Q: Which surface of the target does the binder cover?

A: The target is the LPS-assembly lipoprotein LptE from Xanthomonadaceae. The binder, a 63-residue minibinder, covers an exposed strand and the arginine-rich helix beside it. All the complexes here are models, and the binding outcomes are predicted from them, not measured.

Q: The target sequence is: MTLRSLLKRAIPVALALTLTACGFHLRSALVLPPDLGPVRVVSVDRYSPLAESLAQALTRAGAVPATERTTDATVLDLMAEQWGDRPISLDELGRAQEYSLRYAVTFELRRPDGTAIVPRQTIELARDYVSNPVQAIGTEGEREILQGEMRREMVASVLRRLDAVARHATAAAAAAPTEVTPPPTSDTTTP

The starting binder is: DEKYRFYLYVYLYDENGKLITSEKMPLTELLSKKEMEETREEYREYYEEDGYKNIKIELRQYD

This is the structural model for those sequences.
């Protein structure tokens, strides 16, 4: 069989490898803190799209969502959510040509007793967009699309922070002396 | 071994070297320099799994 036959078989194999890599590796490595129990996402904005997206993402990652009857939920508290624009370049008339869209979220993950699993911290994202003074309507539509994308990225970033804290806590526990665990049965057992 | 607090900075670029997005957060845990290096690599893996090819990650000590 010729070179043409080898080429025809290589294409399906390459395609299959690509599909396996994409579908197998996406976000399956994220780990939530152990002992999380039911989780409630709260926000200063009662109808926050970020809070809703985080609750859904936590459930997909294996968290148990709290219900209105849950009295001792772990709380992901979205304490602040802020958007802002900053000019980063100017046109020949001194008008802003490009902006940096900034998105900052301050959050904390707390146990039911109020102790922090993830202490209060702020994540800030930034992306640039072009402002066209002549077509302001098109610029606003682009900004809204960018806001949606940045909310999705913020969800991922918060989950990464939770995963990173969980992994560090697990590693610290494994490195600590285990004085409270039962001693392993020794191989020096007598007959 | 001394432990410090770090700011985490992430810069994600497209194939042409244009900045797509940047991310910044103060890390709240105290980290040794070894743990800081491990954190840098951990975050690189997060973004690599998301398909980014051009990733710059810096951790800058703050008190």
């Amino acid at each position: 069989m010729t070179l043409r036959s080898l080429l025809k078989r290589a294409i399906p194999v390459a395609l299959a490898l690509t599909l396996t890599a994409c579908g197998f590796h996406l976000r399956s490595a994220l780990v939530l803190p152990p002992d999380l129990g039911p989780v409630r996402v709260v926000s200063v904005d009662r109808y926050s799209p970020l809070a809703e997206s985080l609750a859904q993402a936590l459930t997909r990652a294996g968290a148990v969502p709290a219900t209105e009857r849950t009295t001792d939920a772990t709380v992901l508290d979205l304490m602040a959510e802020q958007w802002g624009d900053r000019p980063i370049s100017l046109d020949e008339l001194g008008r802003a040509q490009e902006y940096s869209l900034r998105y900052a979220v301050t959050f904390e993950l707390r146990r039911p007793d109020g102790t922090a699993i993830v202490p209060r911290q702020t994540i800030e994202l930034a992306r640039d967009y072009v402002s066209n003074p002549v077509q302001a309507i098109g610029t606003e539509g682009e900004r809204e699309i960018l806001q949606g994308e940045m909310r999705r990225e913020m969800v991922a970033s918060v989950l990464r922070r939770l995963d990173a804290v969980a992994r560090h806590a697990t590693a610290a526990a494994a490195a600590a002396p285990t004085e409270v665990t039962p001693p392993p049965t020794s191989d020096t057992t007598t007959p | 071994d001394e432990k410090y607090r770090f700011y985490l900075y992430v810069y994600l670029y497209d194939e042409n070297g244009k900045l797509i997005t940047s991310e910044k957060m103060p890390l709240t845990e105290l980290l040794s320099k070894k743990e800081m290096e491990e954190t840098r690599e951990e975050y690189r893996e997060y973004y690599e799994e998301d398909g980014y090819k051009n990733i710059k990650i810096e951790l800058r000590q703050y008190d």

How do they fit together?

A: The binder's second strand pairs with the target's through backbone hydrogen bonds to Glu124 and Ala126. The binder's following loop and helix rest against the target helix. Each candidate is made from, and compared with, the best design so far, called the incumbent.

Q: What comes of isoleucine in place of Glu29, in the binder's loop?

A: A large predicted loss. Glutamate forms a salt bridge with the target's Arg161 and a hydrogen bond with His168. Isoleucine rests against His168 but can make neither bond, which suggests that this spot needs a polar partner.

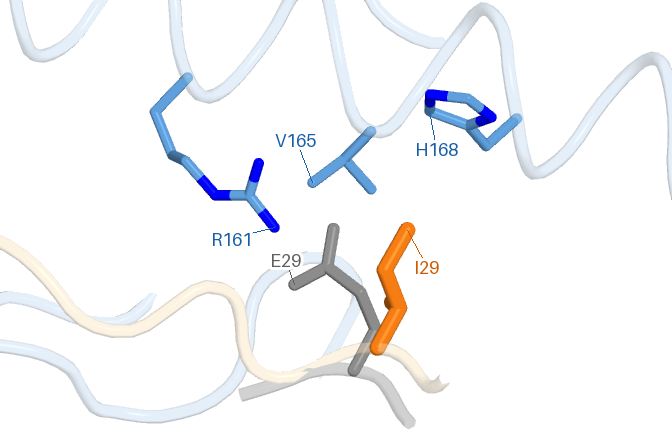
Isoleucine in place of Glu29 near Arg161, Val165 and His168, with the old side chain gray, the new one orange and target residues blue. Each close-up shows one of several predicted models, with close polar atoms joined by dashes; the discussion ignores those that don't recur across predictions.

Q: And aspartate in place of Glu29?

A: It is a poorer predicted binder. Aspartate keeps the charge but is one carbon shorter, so it loses the bridge to the target's Arg161 and only grazes His168. Reach seems to matter as well as charge.

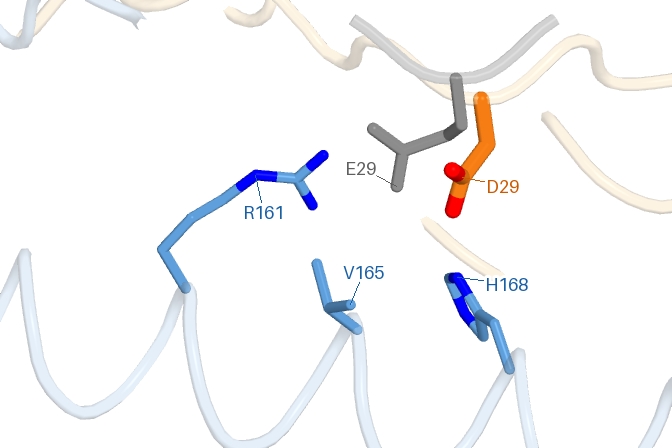
Aspartate in place of Glu29, with the target's Arg161, Val165 and His168.

Q: What about leucine in place of Thr21, on the pairing strand?

A: That is a predicted gain. Threonine hydrogen-bonds to the backbone of the target's Ala126 and touches Arg127. Leucine instead lies against Glu153 on the target helix, and its longer nonpolar side chain may cover that area better. This candidate becomes the incumbent.

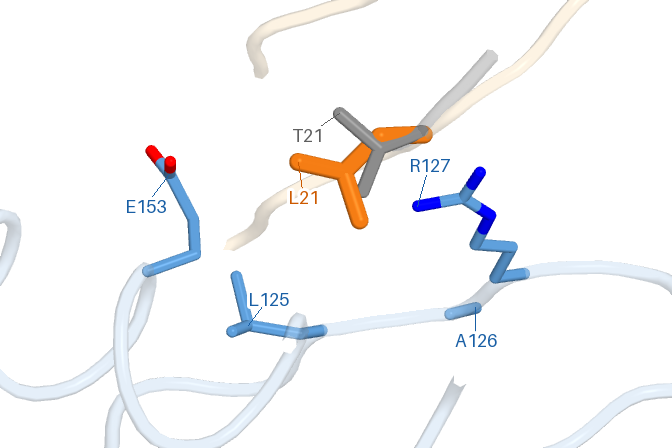
Leucine in place of Thr21, with the target's Leu125, Ala126, Arg127 and Glu153.

Q: How does phenylalanine in place of Tyr43, in the binder's helix, fare?

A: It is less likely to bind, by the model. Both rings sit against the target's Ala164, though the binder's Glu42 loses its contact there. Only a hydroxyl is removed, and the contacts do not clearly explain its value.

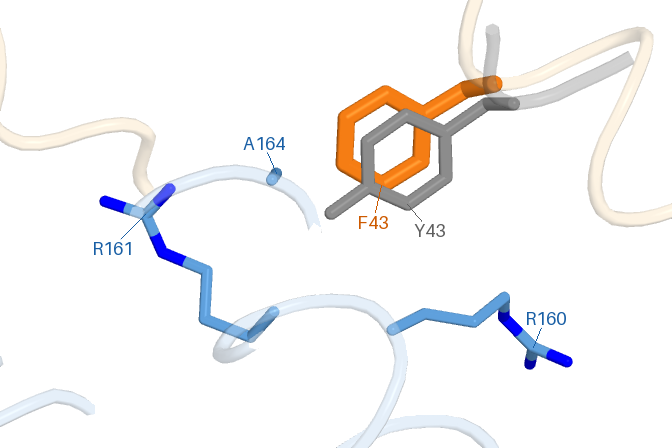
Phenylalanine in place of Tyr43, with the target's Arg160, Arg161 and Ala164.

Q: And phenylalanine in place of Tyr46, a turn further along?

A: The mutation is predicted to be harmful. The ring still meets the target's Leu30, Arg160 and Asp163, but tyrosine's hydrogen bonds to Asp163 and the Ala164 backbone disappear. Keeping a bulky ring among charged residues without any polar bond may be the cost.

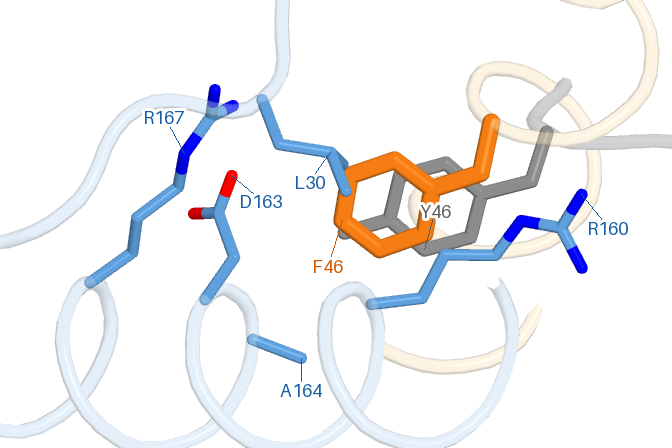
Phenylalanine in place of Tyr46, with the target's Leu30, Arg160, Asp163, Ala164 and Arg167.

Q: What happens with lysine in place of Glu23, on the pairing strand?

A: The predicted loss is large, and the model cannot place the binder reliably. Glutamate lies over the target's Ile123 and Leu125, hydrogen-bonds to Ser157 and, in the starting complex, bridges to Arg160. Although the target's acidic Glu153 is also close, a positive charge probably conflicts with the nearby arginine.

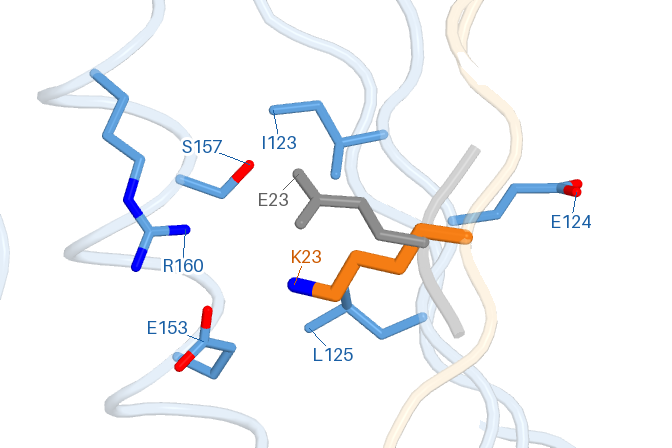
Lysine in place of Glu23, laid onto the incumbent's pose, with the target's Ile123, Leu125, Glu153, Ser157 and Arg160.

Q: What about glutamate in place of Ser22, arginine in place of Lys24 and glycine in place of Leu31, together?

A: They make a poorer predicted binder. Both strand positions keep their backbone bonds, while Glu22 adds contact with the target's Ala126 and Arg24 bridges to Glu124. Loop position 31 has no lasting target contact either way, yet the binder's Glu29 loses its bridge to Arg161. Glycine might loosen the loop, but this candidate cannot separate the mutations.

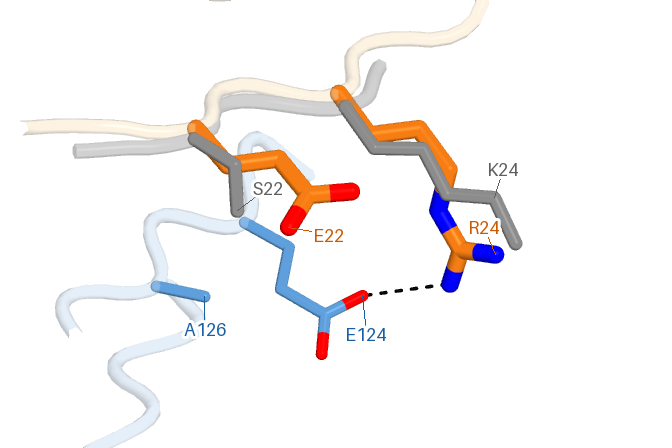
Glutamate in place of Ser22 and arginine in place of Lys24, with the target's Glu124 and Ala126.

Q: What does serine in place of Tyr46 do?

A: It is predicted to be harmless, with no clear gain, so the incumbent stays. Serine gives up tyrosine's broad contacts but touches and hydrogen-bonds to the target's Arg160. The binder's Tyr43 also reaches Arg160, and its Thr28 bonds to Arg161. These replacements may compensate, so the ring appears dispensable.

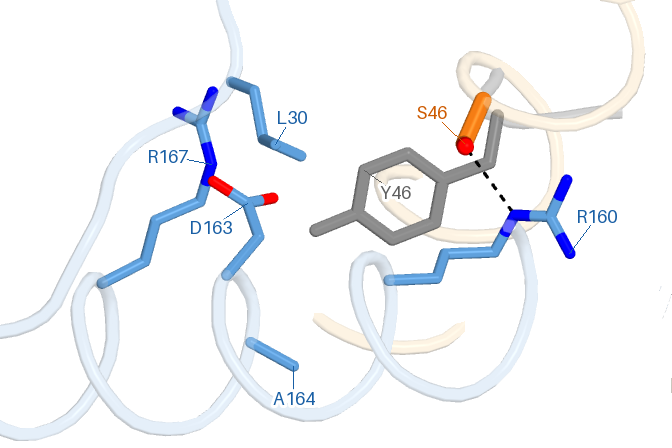
Serine in place of Tyr46, with the target's Leu30, Arg160, Asp163, Ala164 and Arg167.

Q: And leucine in place of Glu29, phenylalanine in place of the binder's Leu30 and tryptophan in place of Asp50?

A: This candidate is far less likely to bind, by the model, and has no dependable placement. The binder's Leu30 has no regular target contact, but Glu29 and Asp50 bridge to the target's Arg161 and Arg160. Removing both acids is a plausible cause, though no single mutation can be blamed.

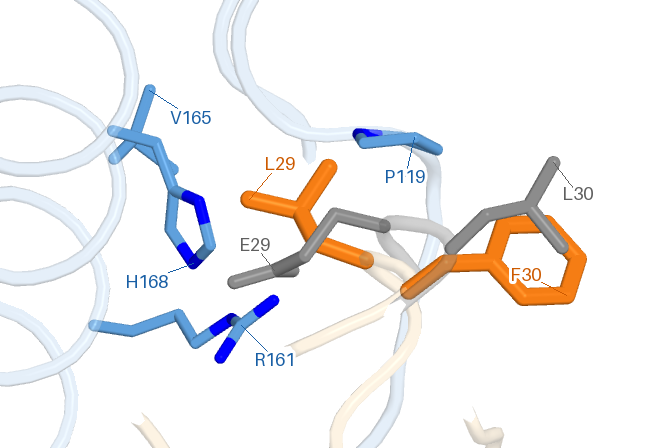
Leucine in place of Glu29 and phenylalanine in place of Leu30, with the target's Pro119, Arg161, Val165 and His168.

Q: How about glycine in place of Glu35, early in the binder's helix?

A: Predicted binding is essentially unchanged. Neither residue holds a contact with the target, which may explain the tolerance. The binder's Thr28 and Glu29 gain hydrogen bonds to Arg161 and His168, without displacing the incumbent.

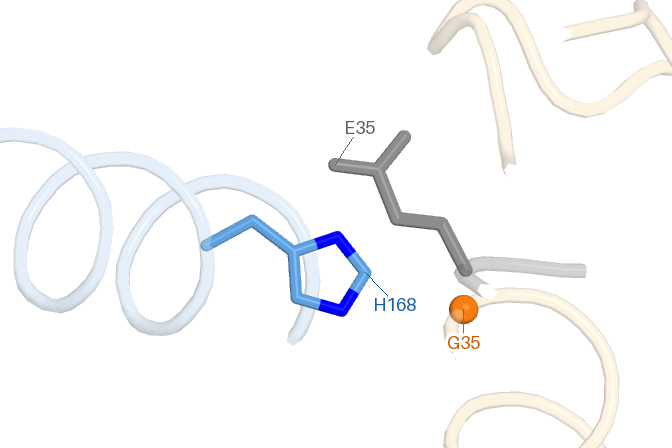
Glycine in place of Glu35, with the target's His168.

Q: What of methionine in place of Leu21, leucine in place of Ser22 and lysine in place of Tyr47?

A: The combination is a predicted loss. Methionine adds the target's Leu125 and Arg127 to the Glu153 contact, and Leu22 keeps the backbone pairing. Lys47 bridges to Glu153, giving up tyrosine's hydrogen bond and packing with Arg160. That trade could be costly, but several neighboring contacts also vanish, and the cause is unresolved.

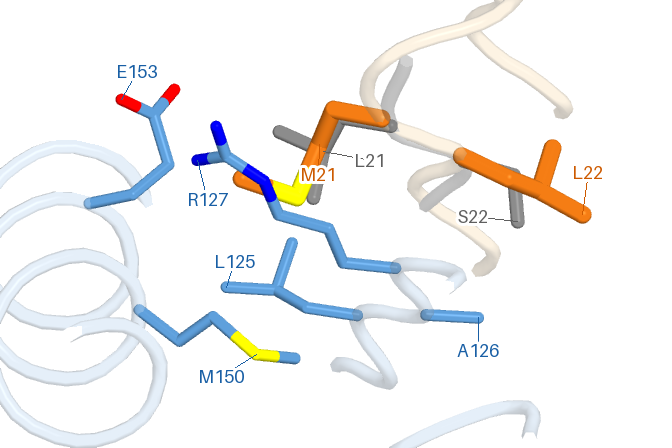
Methionine in place of Leu21 and leucine in place of Ser22, with the target's Leu125, Ala126, Arg127, Met150 and Glu153.

Q: And arginine in place of Lys24 by itself?

A: It is predicted to be harmless but no better. The backbone bond to the target's Glu124 remains, and arginine adds packing and a salt bridge there, perhaps too exposed to help. The earlier loss involving this mutation therefore probably depends on Glu22, Gly31 or the combination.

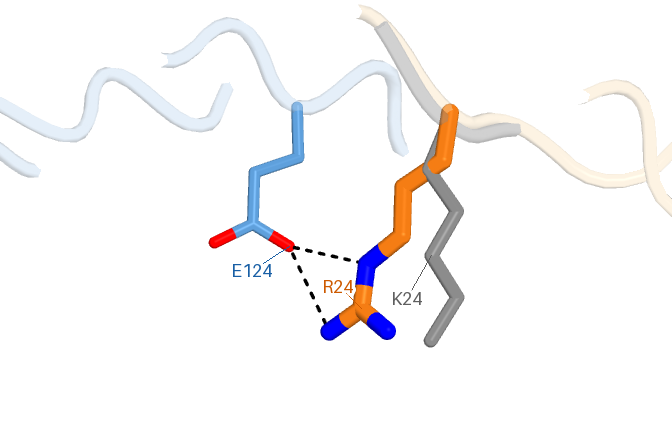
Arginine in place of Lys24, with the target's Glu124.

Q: What follows from proline in place of Leu27, in the loop?

A: It is a much poorer predicted binder. Both residues merely brush the target's Arg161, but the binder shifts position. Despite some new contacts, its Glu29 loses the bridge to Arg161 and its Tyr46 the bond to Ala164. Proline's restricted backbone, directly after the binder's Pro26, probably reshapes the loop.

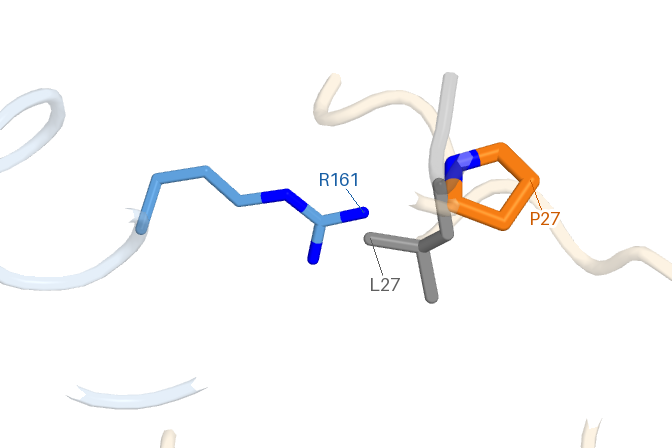
Proline in place of Leu27, with the target's Arg161.

Q: How does glutamate in place of Tyr46 compare?

A: It is less likely to bind, by the model. Glutamate touches the target's Arg160 but loses tyrosine's hydrogen bonds and brings a negative charge close to Asp163. Repulsion may explain why it falls short where neutral serine is tolerated.

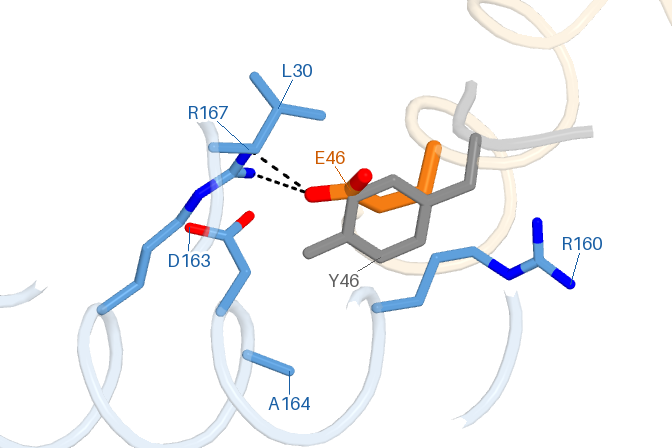
Glutamate in place of Tyr46, with the target's Leu30, Arg160, Asp163, Ala164 and Arg167.

Q: And arginine in place of Leu27?

A: This is predicted to be harmful. Where leucine lightly touches the target's Arg161, the new arginine presses against it. The two positive charges probably cost more than the added contact provides.

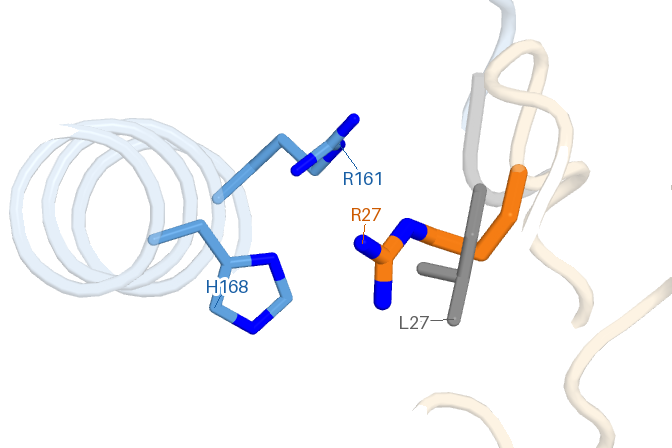
Arginine in place of Leu27, with the target's Arg161 and His168.

Q: What about methionine in place of Thr39, in the binder's helix?

A: The result is a better predicted binder and the new incumbent. Threonine has no sustained target contact, whereas methionine just reaches Ala164, and the binder's Leu31 now rests on His168. Methionine also suits helices better and may steady this region, since its direct contact seems too slight to explain the gain.

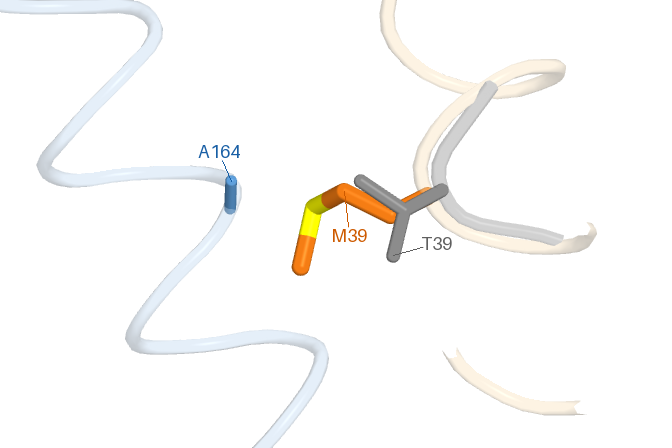
Methionine in place of Thr39, with the target's Ala164.

Q: What does threonine in place of Tyr43 bring?

A: A large predicted loss. Threonine no longer reaches the target's Ala164, the binder's Tyr46 loses its bond to that residue's backbone, and its Glu29 leaves His168. Taken with the phenylalanine result, this suggests that both ring and hydroxyl contribute.

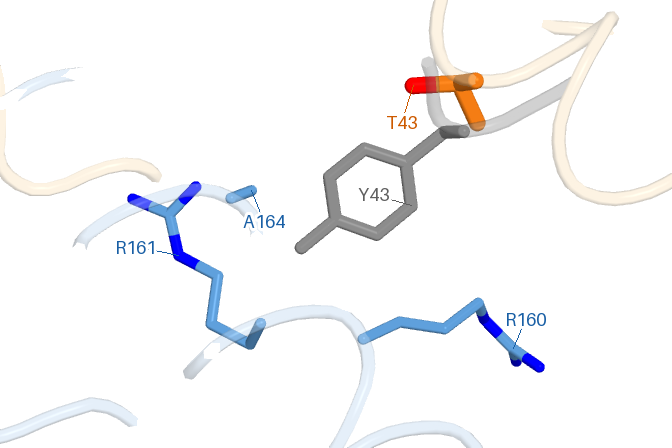
Threonine in place of Tyr43, with the target's Arg160, Arg161 and Ala164.

Q: And tyrosine in place of Phe6, asparagine in place of Pro26 and glutamine in place of Glu42?

A: Together they are predicted to be helpful, and all are kept. Position 6, on the binder's first strand, stays clear of the target. Proline only skims the target's Gln121 and Thr122, while asparagine hydrogen-bonds to both, possibly extending the strand pairing. Gln42 lies more fully against Arg167 than glutamate does, and removes a negative charge near Asp163. The gain cannot be assigned to any one mutation.

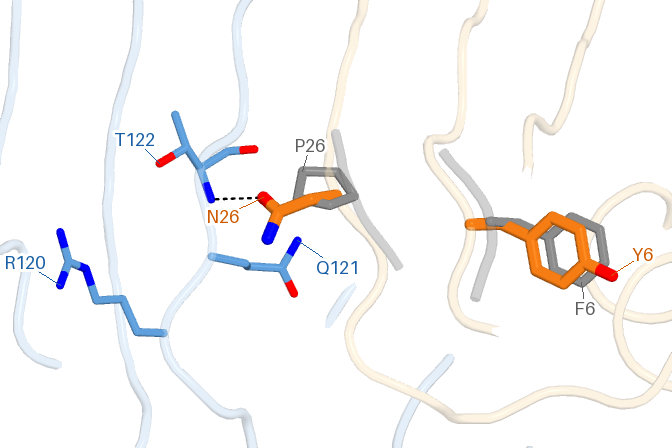
Asparagine in place of Pro26 and tyrosine in place of Phe6, with the target's Arg120, Gln121 and Thr122.

Q: Which design is best overall?

A: That candidate, which carries Tyr6, Leu21, Asn26, Met39 and Gln42. It is a far better predicted binder than the start, with a confidently modelled interface.

Its sequence is: DEKYRYYLYVYLYDENGKLILSEKMNLTELLSKKEMEEMREQYREYYEEDGYKNIKIELRQYD

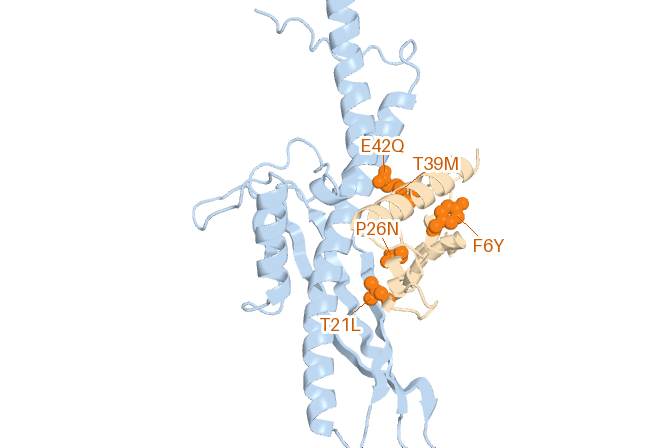
The whole final complex, with the target pale blue, the binder pale orange and side chains that differ from the start as orange spheres.

Q: So what does this target want from a binder?

A: The predictions favor a strand paired with the target's Gln121 to Arg127, with leucine at binder position 21 against Glu153. They favor acids facing the target helix: Glu23 at Ser157, Glu29 with the length to reach Arg161, and probably Asp50 at Arg160, although Asp50 is never changed alone.

On the binder's helix, they favor methionine at 39 and tyrosine at 43, which covers the target's Ala164 and, in the final model, hydrogen-bonds to Arg161. Position 46 accepts a neutral hydroxyl side chain, either tyrosine or serine. The binder's Tyr47 against Arg160, Asn26 and Gln42 are supported only by combined mutations.

In the binder, the predictions argue against positive charge at 23 or 27, proline at 27, a shorter or nonpolar residue at 29, phenylalanine or threonine at 43, and phenylalanine or glutamate at 46.